Researcher: The target is a STAS/SEC14 domain-containing protein from Marixanthomonas, possibly just one domain of it.

Target sequence: MLSPEPILVELEFGTLEIHENCVISTINEGILFDKEERKKMYEVFEKYFEGKPFIYISNRKNDYTVNPTSYLQEDHFSNHLVGMAVLCYSQSSYDNALFEKQFYKRAFNVFYTVEACKLWAKEILHNKN

Starting nanobody, numbered sequentially along the chain: QVQLQESGGGLVQAGGSLRLSCAASGNTRGVYSKGWYRQAPGKEREFVAGIIGELRSTADSVKGRFTISRDNAKNTVYLQMNSLKPEDTAVYYCAARQPGQDLFYWGQGTQVTVSS

In silico complex, binder last:
Amino acid sequence: MLSPEPILVELEFGTLEIHENCVISTINEGILFDKEERKKMYEVFEKYFEGKPFIYISNRKNDYTVNPTSYLQEDHFSNHLVGMAVLCYSQSSYDNALFEKQFYKRAFNVFYTVEACKLWAKEILHNKN
Amino acid sequence: QVQLQESGGGLVQAGGSLRLSCAASGNTRGVYSKGWYRQAPGKEREFVAGIIGELRSTADSVKGRFTISRDNAKNTVYLQMNSLKPEDTAVYYCAARQPGQDLFYWGQGTQVTVSS
Repeated sequence: MLSPEPILVELEFGTLEIHENCVISTINEGILFDKEERKKMYEVFEKYFEGKPFIYISNRKNDYTVNPTSYLQEDHFSNHLVGMAVLCYSQSSYDNALFEKQFYKRAFNVFYTVEACKLWAKEILHNKN
Repeated sequence: QVQLQESGGGLVQAGGSLRLSCAASGNTRGVYSKGWYRQAPGKEREFVAGIIGELRSTADSVKGRFTISRDNAKNTVYLQMNSLKPEDTAVYYCAARQPGQDLFYWGQGTQVTVSS
């Protein structure tokens, strides 16, 4: 037991794990992730990270459809969201995320393990301080 | 289930232009993300340009010289390459995304050779 337990937030389309300086989303199988889902997720971000910089980690364990404009356009982001990490489970998903990286305006990276995502998040947030 | 076919490659002198095409066929429903990559011998494949919906991105090394565009009626994306340099010599690959996290497709590639 190295740290406090994360806060779990259940949404109708997935689960958010709230950590001190990052949030991990796992979206349910078969969901279409679009504008309304992003809005609900951002409301949770504002509640738990009010005024604090954080990293969003997208855990792409399940197969779901994403409308890329739901998170690639800067006017859809919280002002305190420093960057995004994508946790992938296949080469195809990794390539997919690397393509998204080319359109993202903030810090963005892609990893195969949650440990790598969290380490990167600490590095990025340290550089912002 | 999505097939990508590149065309328009070839040999061109430095300073010249080429237009690459990538036609998508098969089950193309929901394919609105397409892009171009390139790979020179002995090098890693690198991003060149891409479209997601109305968003466009172009690699810094080719910005101002290469322009990506698409024709939705033909399920085709284009790469207009102007002011070509020998360093642009590579195999150019089309790539496409379809809804779903594991649906990323590569074409077979088309050779572009820029001579001095």

Modeller: Every structure and outcome here is computed by a prediction model, with nothing measured in a lab.

Researcher: The first step takes the binder's Ile51 to Phe, in CDR2. What happens?

Modeller: Predicted affinity is essentially unchanged. Either side chain only grazes the target's Phe99 and Phe103, so the larger ring apparently adds little. The starting design remains the current lead.

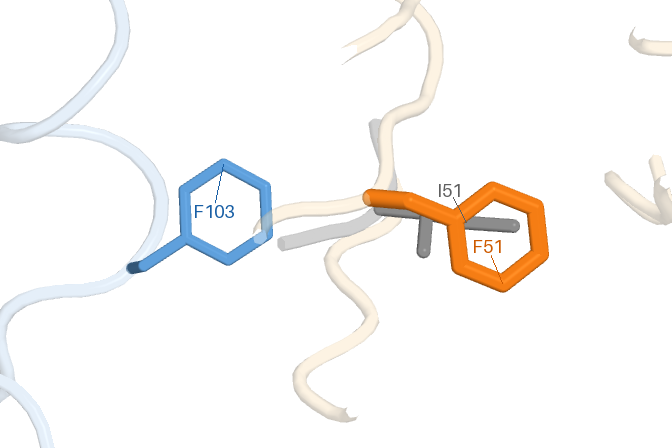
Ile51 to Phe beside the target's Phe103, with the old side chain gray, the new one orange and target residues blue. Throughout, dashed lines are the polar contacts of just the one model drawn; the text counts only contacts that most of the models share.

Researcher: What about Ser57 to Lys, in the same loop?

Modeller: It ranks about the same and is not kept. Serine hydrogen-bonds to the backbone of the target's Gln102 and rests against that residue and Phe103. Lysine loses the bond but keeps both contacts, which suggests the bond is dispensable.

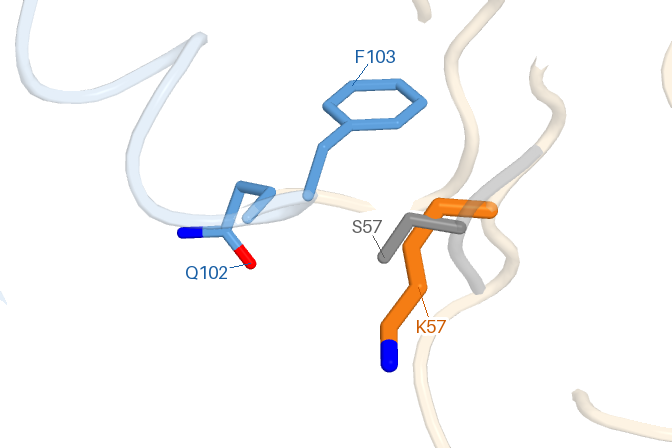
Ser57 to Lys, with the target's Gln102 and Phe103.

Researcher: And Ser33 to Arg, in CDR1?

Modeller: The modelled interaction gets weaker, so the current lead stays. Serine only brushes the target's Phe99. Arginine reaches it, hydrogen-bonds to Asn96 and forms a salt bridge with Glu100, but the binder's Arg97 loses its own bridge to that glutamate. The new charge also sits near the target's Arg60. Competition and repulsion may outweigh the gains.

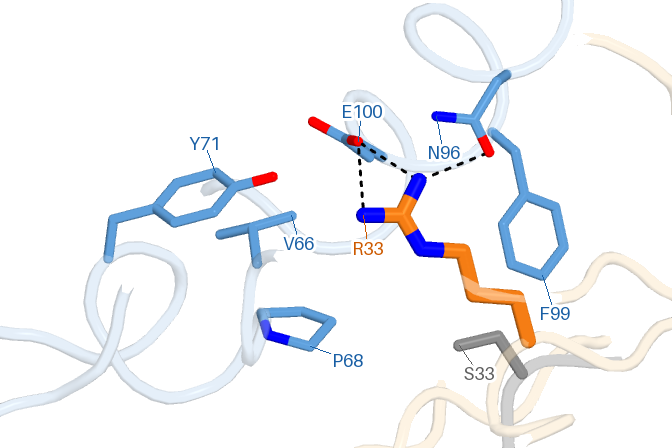
Ser33 to Arg, with target residues including Asn96, Phe99 and Glu100.

Researcher: How does Pro99 to Leu fare in the binder's CDR3?

Modeller: The ranking holds level, and the mutation is dropped. Leucine lies against the target's Thr65 just as proline does, so proline's rigid ring seems unnecessary for that contact.

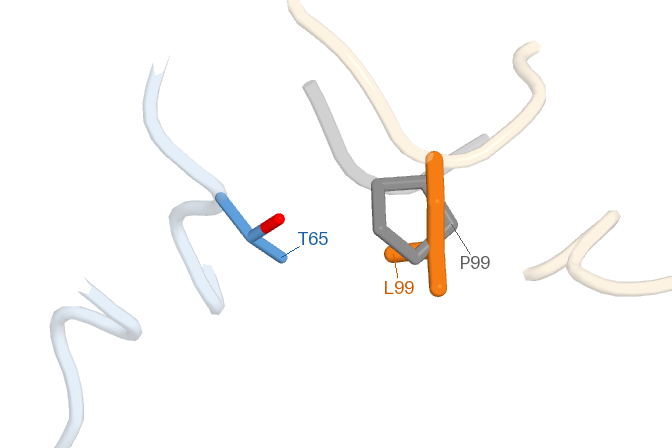
Pro99 to Leu, with the target's Thr65.

Researcher: Next come Tyr32 to Ile, Ser57 to Phe and Phe104 to Lys together.

Modeller: Predicted affinity decreases sharply, and we keep the current lead. There, Tyr32 touches the target's Pro68, Ser57 meets Gln102 and Phe103, and Phe104 covers Asp95, Asn96 and Phe99. The variant cannot be placed reliably on the target, so there are no new contacts to read and no single mutation to blame.

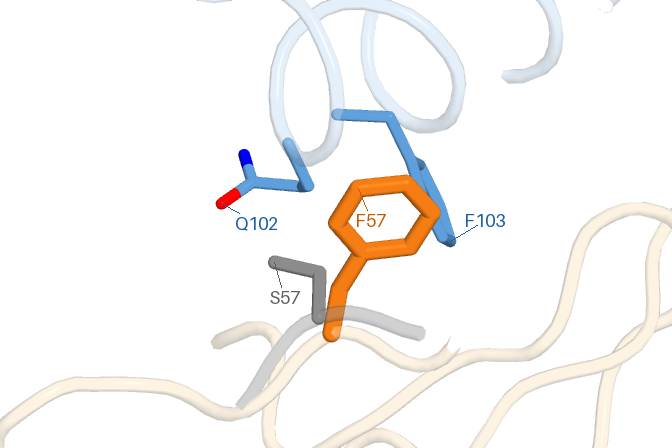
Ser57 to Phe near the target's Gln102 and Phe103, with the variant laid onto the earlier design's pose.

Researcher: What of Ile52 to Leu, Gly100 to Lys and Phe104 to Leu?

Modeller: That combination ranks worse and is set aside. Leu52 keeps isoleucine's contacts with the target's Pro68, Leu72, Phe99 and Phe103, and adds Thr69. Lys100 hardly engages, much like glycine. Leu104 retains the target's Asp95 but loses Asn96, Phe99 and a backbone hydrogen bond to Ser92. This step cannot separate their effects.

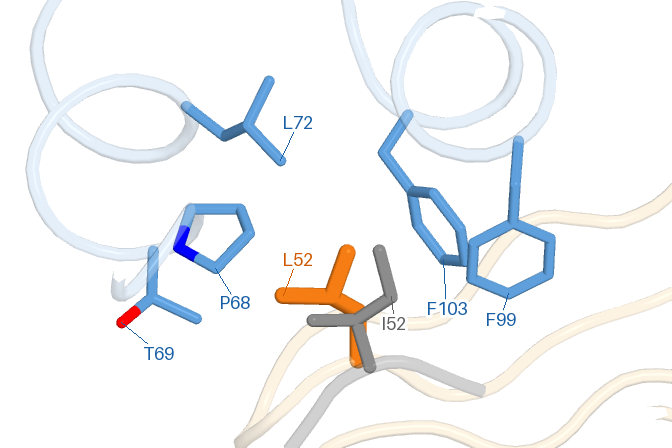
Ile52 to Leu, with the target's Pro68, Thr69, Leu72, Phe99 and Phe103.

Researcher: Now Gly50 to Ser, Ile51 to Val and Ser57 to Gln, all in CDR2.

Modeller: The modelled interaction gets much weaker, and none is carried forward. In the current lead, Gly50 and Ile51 sit at the fringe of the target's Phe99 and Phe103, while Ser57 bonds to the Gln102 backbone. No dependable arrangement emerges for the variant, which leaves the cause open.

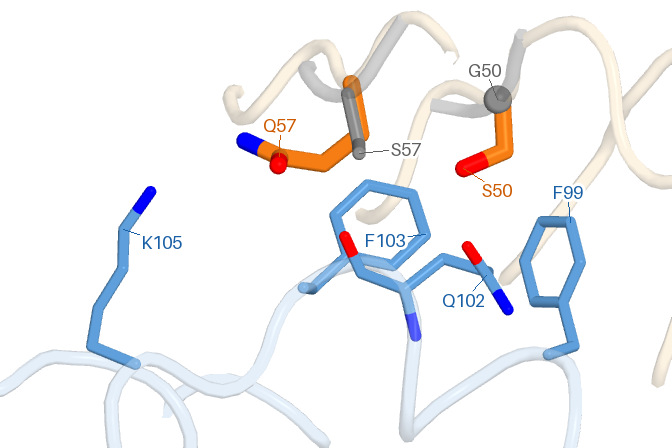
Ser57 to Gln and Gly50 to Ser near the target's Phe99, Gln102, Phe103 and Lys105, with the variant overlaid on the earlier design's pose.

Researcher: What does Leu103 to Ala do in CDR3?

Modeller: Predicted affinity increases, and this becomes the current lead. Both side chains only skim the target's Ser92. Elsewhere, the binder's Gln101 gains a backbone-to-backbone hydrogen bond with the target's Ser93, while Tyr32 loses its contact with the target's Pro68. The smaller residue may let the loop settle differently.

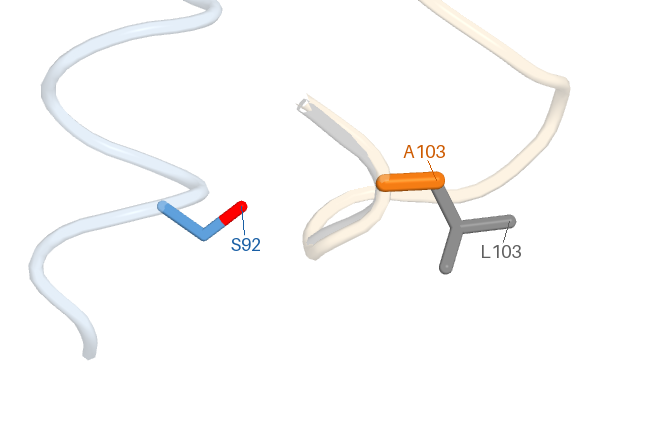
Leu103 to Ala, with the target's Ser92.

Researcher: Then Lys34 to Met, Gln101 to Thr and Asp102 to Asn?

Modeller: Together they rank better, and all three enter the current lead. Position 34 stays marginal to the target's Phe99. Thr101 gives up glutamine's contact with the target's Arg60 and its bonds to Asp63, Tyr64 and Ser93. Position 102 trades bonds with the target's Ser90 and Ser92 for a backbone hydrogen bond to Asp63. Removing a negative charge near that aspartate could help, but no mutation is isolated.

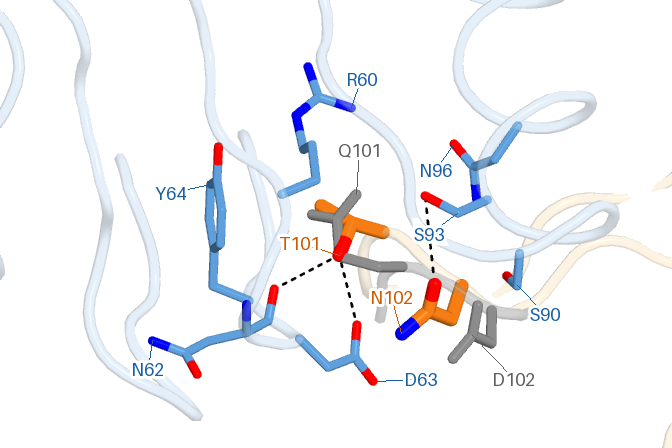
Gln101 to Thr and Asp102 to Asn, with target residues including Arg60, Asp63, Tyr64, Ser90 and Ser93.

Researcher: How about Arg97 to Asn, also in CDR3?

Modeller: This ranks worse, so arginine stays. Asparagine still hydrogen-bonds to the target's Asn96, but loses contact with Phe99 and the salt bridge with Glu100. A short, neutral side chain probably cannot span this part of the helix as arginine does.

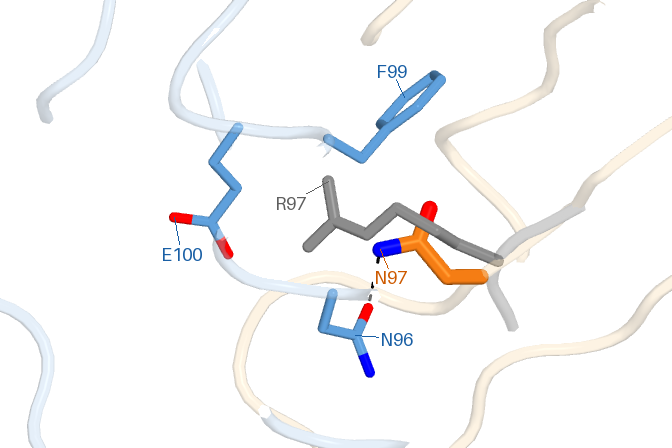
Arg97 to Asn, with the target's Asn96, Phe99 and Glu100.

Researcher: And Gly100 to Arg, Thr101 to Asn and Phe104 to Glu?

Modeller: Predicted affinity decreases, and the current lead stands. Arg100 loses glycine's backbone bond to the target's Thr65, and Asn101 finds no lasting partner. Glu104 gives up phenylalanine's packing and places a negative charge near the target's Asp95. Repulsion is plausible, though the other mutations may contribute.

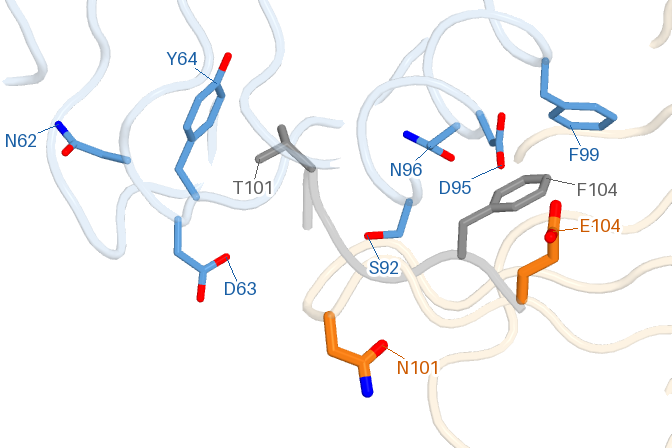
Phe104 to Glu and Thr101 to Asn, with target residues including Asp63, Ser92, Asp95, Asn96 and Phe99.

Researcher: What follows from Ile52 to Val, Arg97 to Thr and Asn102 to Asp?

Modeller: The modelled interaction gets weaker, so these are discarded. Val52 preserves the contacts with the target's Pro68, Phe99 and Phe103. Thr97, like asparagine earlier, holds the target's Asn96 but loses Phe99 and Glu100. Asp102 bonds to the target's Ser90 but brings like charge near Asp63. Either of the last two could matter.

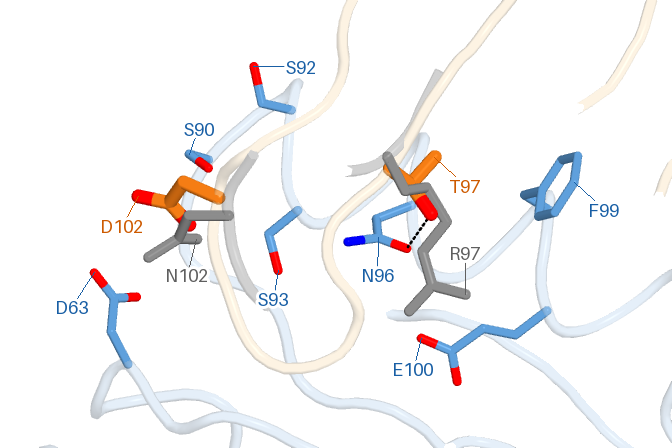
Asn102 to Asp and Arg97 to Thr, with target residues including Asp63, Ser90, Asn96, Phe99 and Glu100.

Researcher: What about Thr101 to Ile alone?

Modeller: Predicted affinity hardly moves, and threonine is retained. Where threonine makes only glancing contact, isoleucine nestles against the target's Arg60, Tyr64 and Val66 and bonds backbone to backbone with Tyr64. However, the binder's Gly100 and Asn102 lose backbone bonds to the target's Thr65 and Asp63, perhaps cancelling the gain.

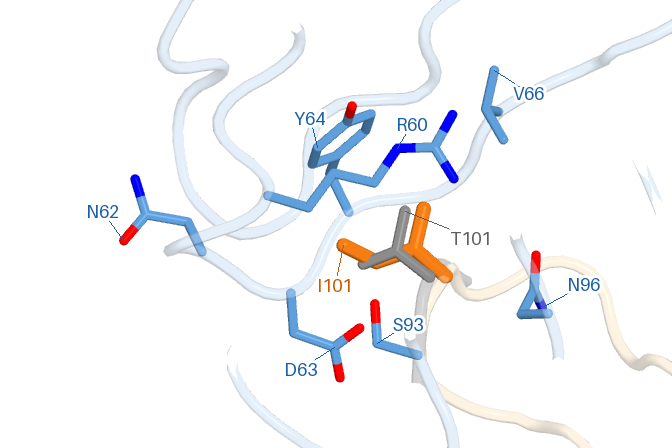
Thr101 to Ile, with target residues including Arg60, Asp63, Tyr64 and Val66.

Researcher: And Phe104 to Asn by itself?

Modeller: It ranks far worse and is rejected. Phenylalanine lies across the target's Asp95, Asn96 and Phe99, with a backbone bond to Ser92. Asparagine merely brushes Ser92 and Asp95, and the binder's Arg97 loses its salt bridge too. This suggests that a nonpolar side chain here anchors CDR3 against the helix.

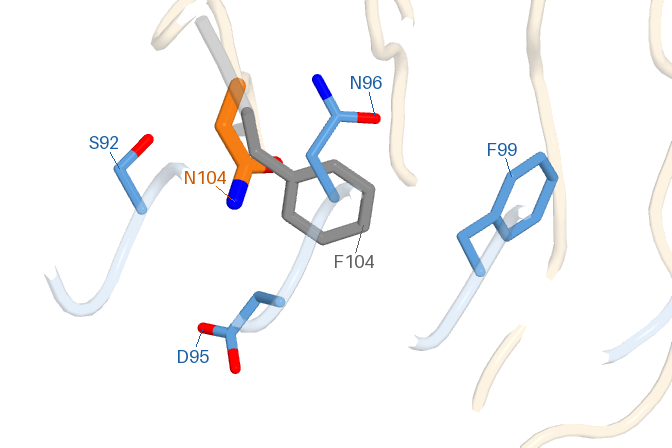
Phe104 to Asn, with the target's Ser92, Asp95, Asn96 and Phe99.

Researcher: How does Thr101 to Lys compare with the current lead?

Modeller: They rank about level, so the current lead is unchanged. Lysine rests against the target's Asp63, which threonine only grazes, but no salt bridge appears. With isoleucine also neutral, this position seems tolerant of quite different chemistry.

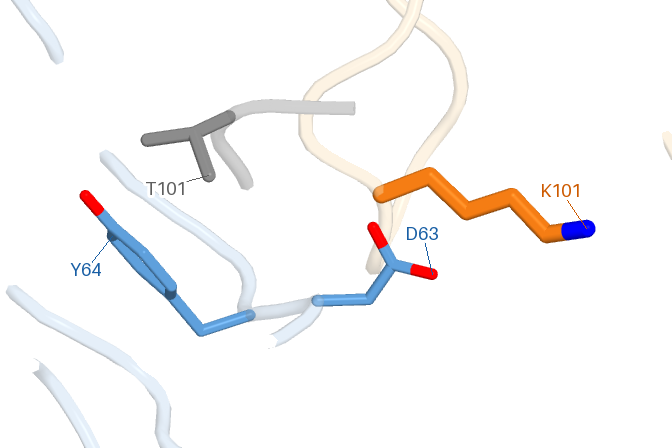
Thr101 to Lys near the target's Asp63 and Tyr64, with the old binder laid onto the new pose.

Researcher: Next are Ser33 to Leu, Gly50 to Ala and Phe104 to Ser.

Modeller: Predicted affinity decreases greatly, and we carry none forward. Ser33 and Gly50 lie at the edge of the target's Phe99, while Phe104 presses against it. The variant's placement is too uncertain to show contacts. A small polar residue at 104 fits the asparagine result, but the other mutations could share responsibility.

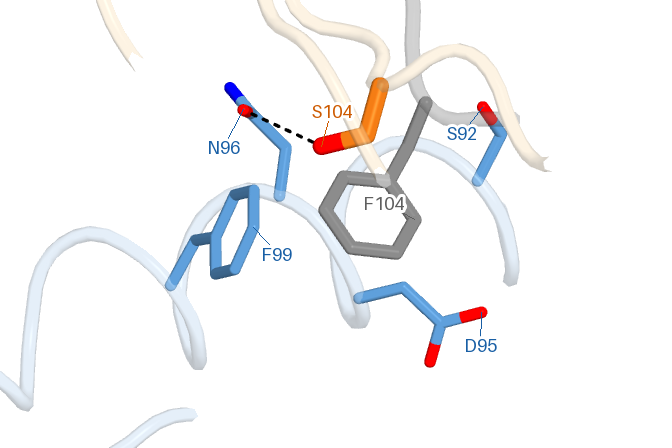
Phe104 to Ser, with the target's Ser92, Asp95, Asn96 and Phe99.

Researcher: What does Phe104 to Leu do on its own?

Modeller: The modelled interaction gets stronger, making this the current lead. Leucine keeps the contacts with the target's Asp95, Asn96 and Phe99 and bonds backbone to backbone with Ser92, which the binder's Ala103 now also touches. Nonpolar bulk apparently suffices without a ring. The same mutation appeared in a combination that ranked worse, so its companions or the earlier background probably mattered there.

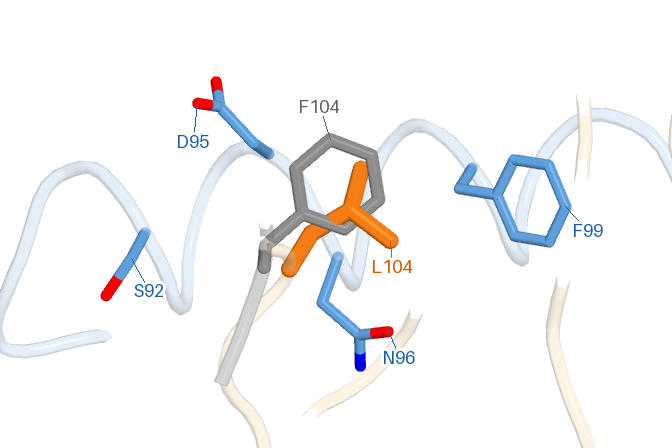
Phe104 to Leu, with the target's Ser92, Asp95, Asn96 and Phe99.

Researcher: And Ser57 to Ile?

Modeller: That ranks much worse, so serine stays. Isoleucine still touches the target's Gln102 and Phe103 but loses the bond to the Gln102 backbone, and the binder's Ser33 and Tyr37 lose contact with the target's Phe99. Lysine lost the same bond without penalty in the starting design, so that alone is no explanation. Isoleucine's branched shape may shift the fit.

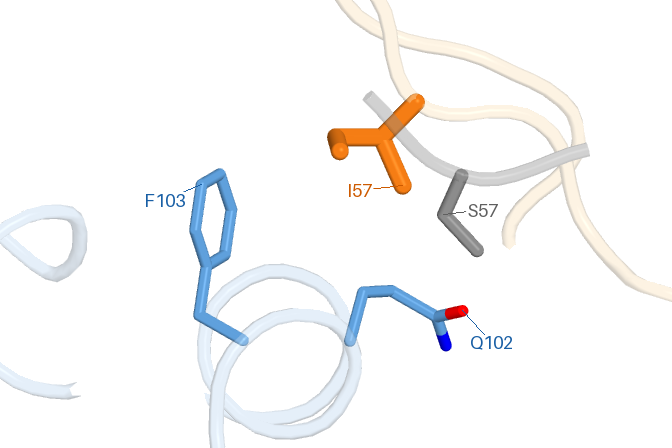
Ser57 to Ile, with the target's Gln102 and Phe103.

Researcher: Which design comes out best overall?

Modeller: The one carrying Lys34 to Met, Gln101 to Thr, Asp102 to Asn, Leu103 to Ala and Phe104 to Leu. It ranks far better than the start, with a confidently predicted interface.

Final sequence: QVQLQESGGGLVQAGGSLRLSCAASGNTRGVYSMGWYRQAPGKEREFVAGIIGELRSTADSVKGRFTISRDNAKNTVYLQMNSLKPEDTAVYYCAARQPGTNALYWGQGTQVTVSS

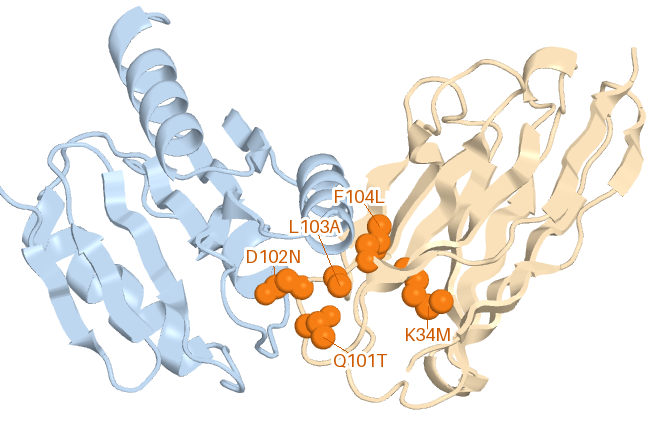
The whole final complex, with the target pale blue, the binder pale orange and side chains that differ from the start as orange spheres.

Researcher: So what does this target want from a binder?

Modeller: The predictions favor nonpolar cover around the target's Phe99, supplied by the binder's Tyr37, Phe47, Ile52 and Leu104. Ile52 and Leu55 extend that cover over the target's Leu72 and Phe103, although Tyr37, Phe47 and Leu55 are never varied. Position 104 is best served by leucine, with phenylalanine behind it and the backbone bonded to the target's Ser92.

Arginine is favored at binder position 97, against the target's Asn96, though its salt bridge with Glu100 is absent from the final model. Position 57 suits serine, and 103 prefers alanine to leucine. Neutral asparagine at 102 belongs to the best combination, while 99 and 101 tolerate the single mutations tried.

The predictions argue against polar or charged side chains at 104, short ones at 97, isoleucine at 57 and arginine at 33. More tentatively, they also discourage negative charge near the target's Asp63 and Asp95.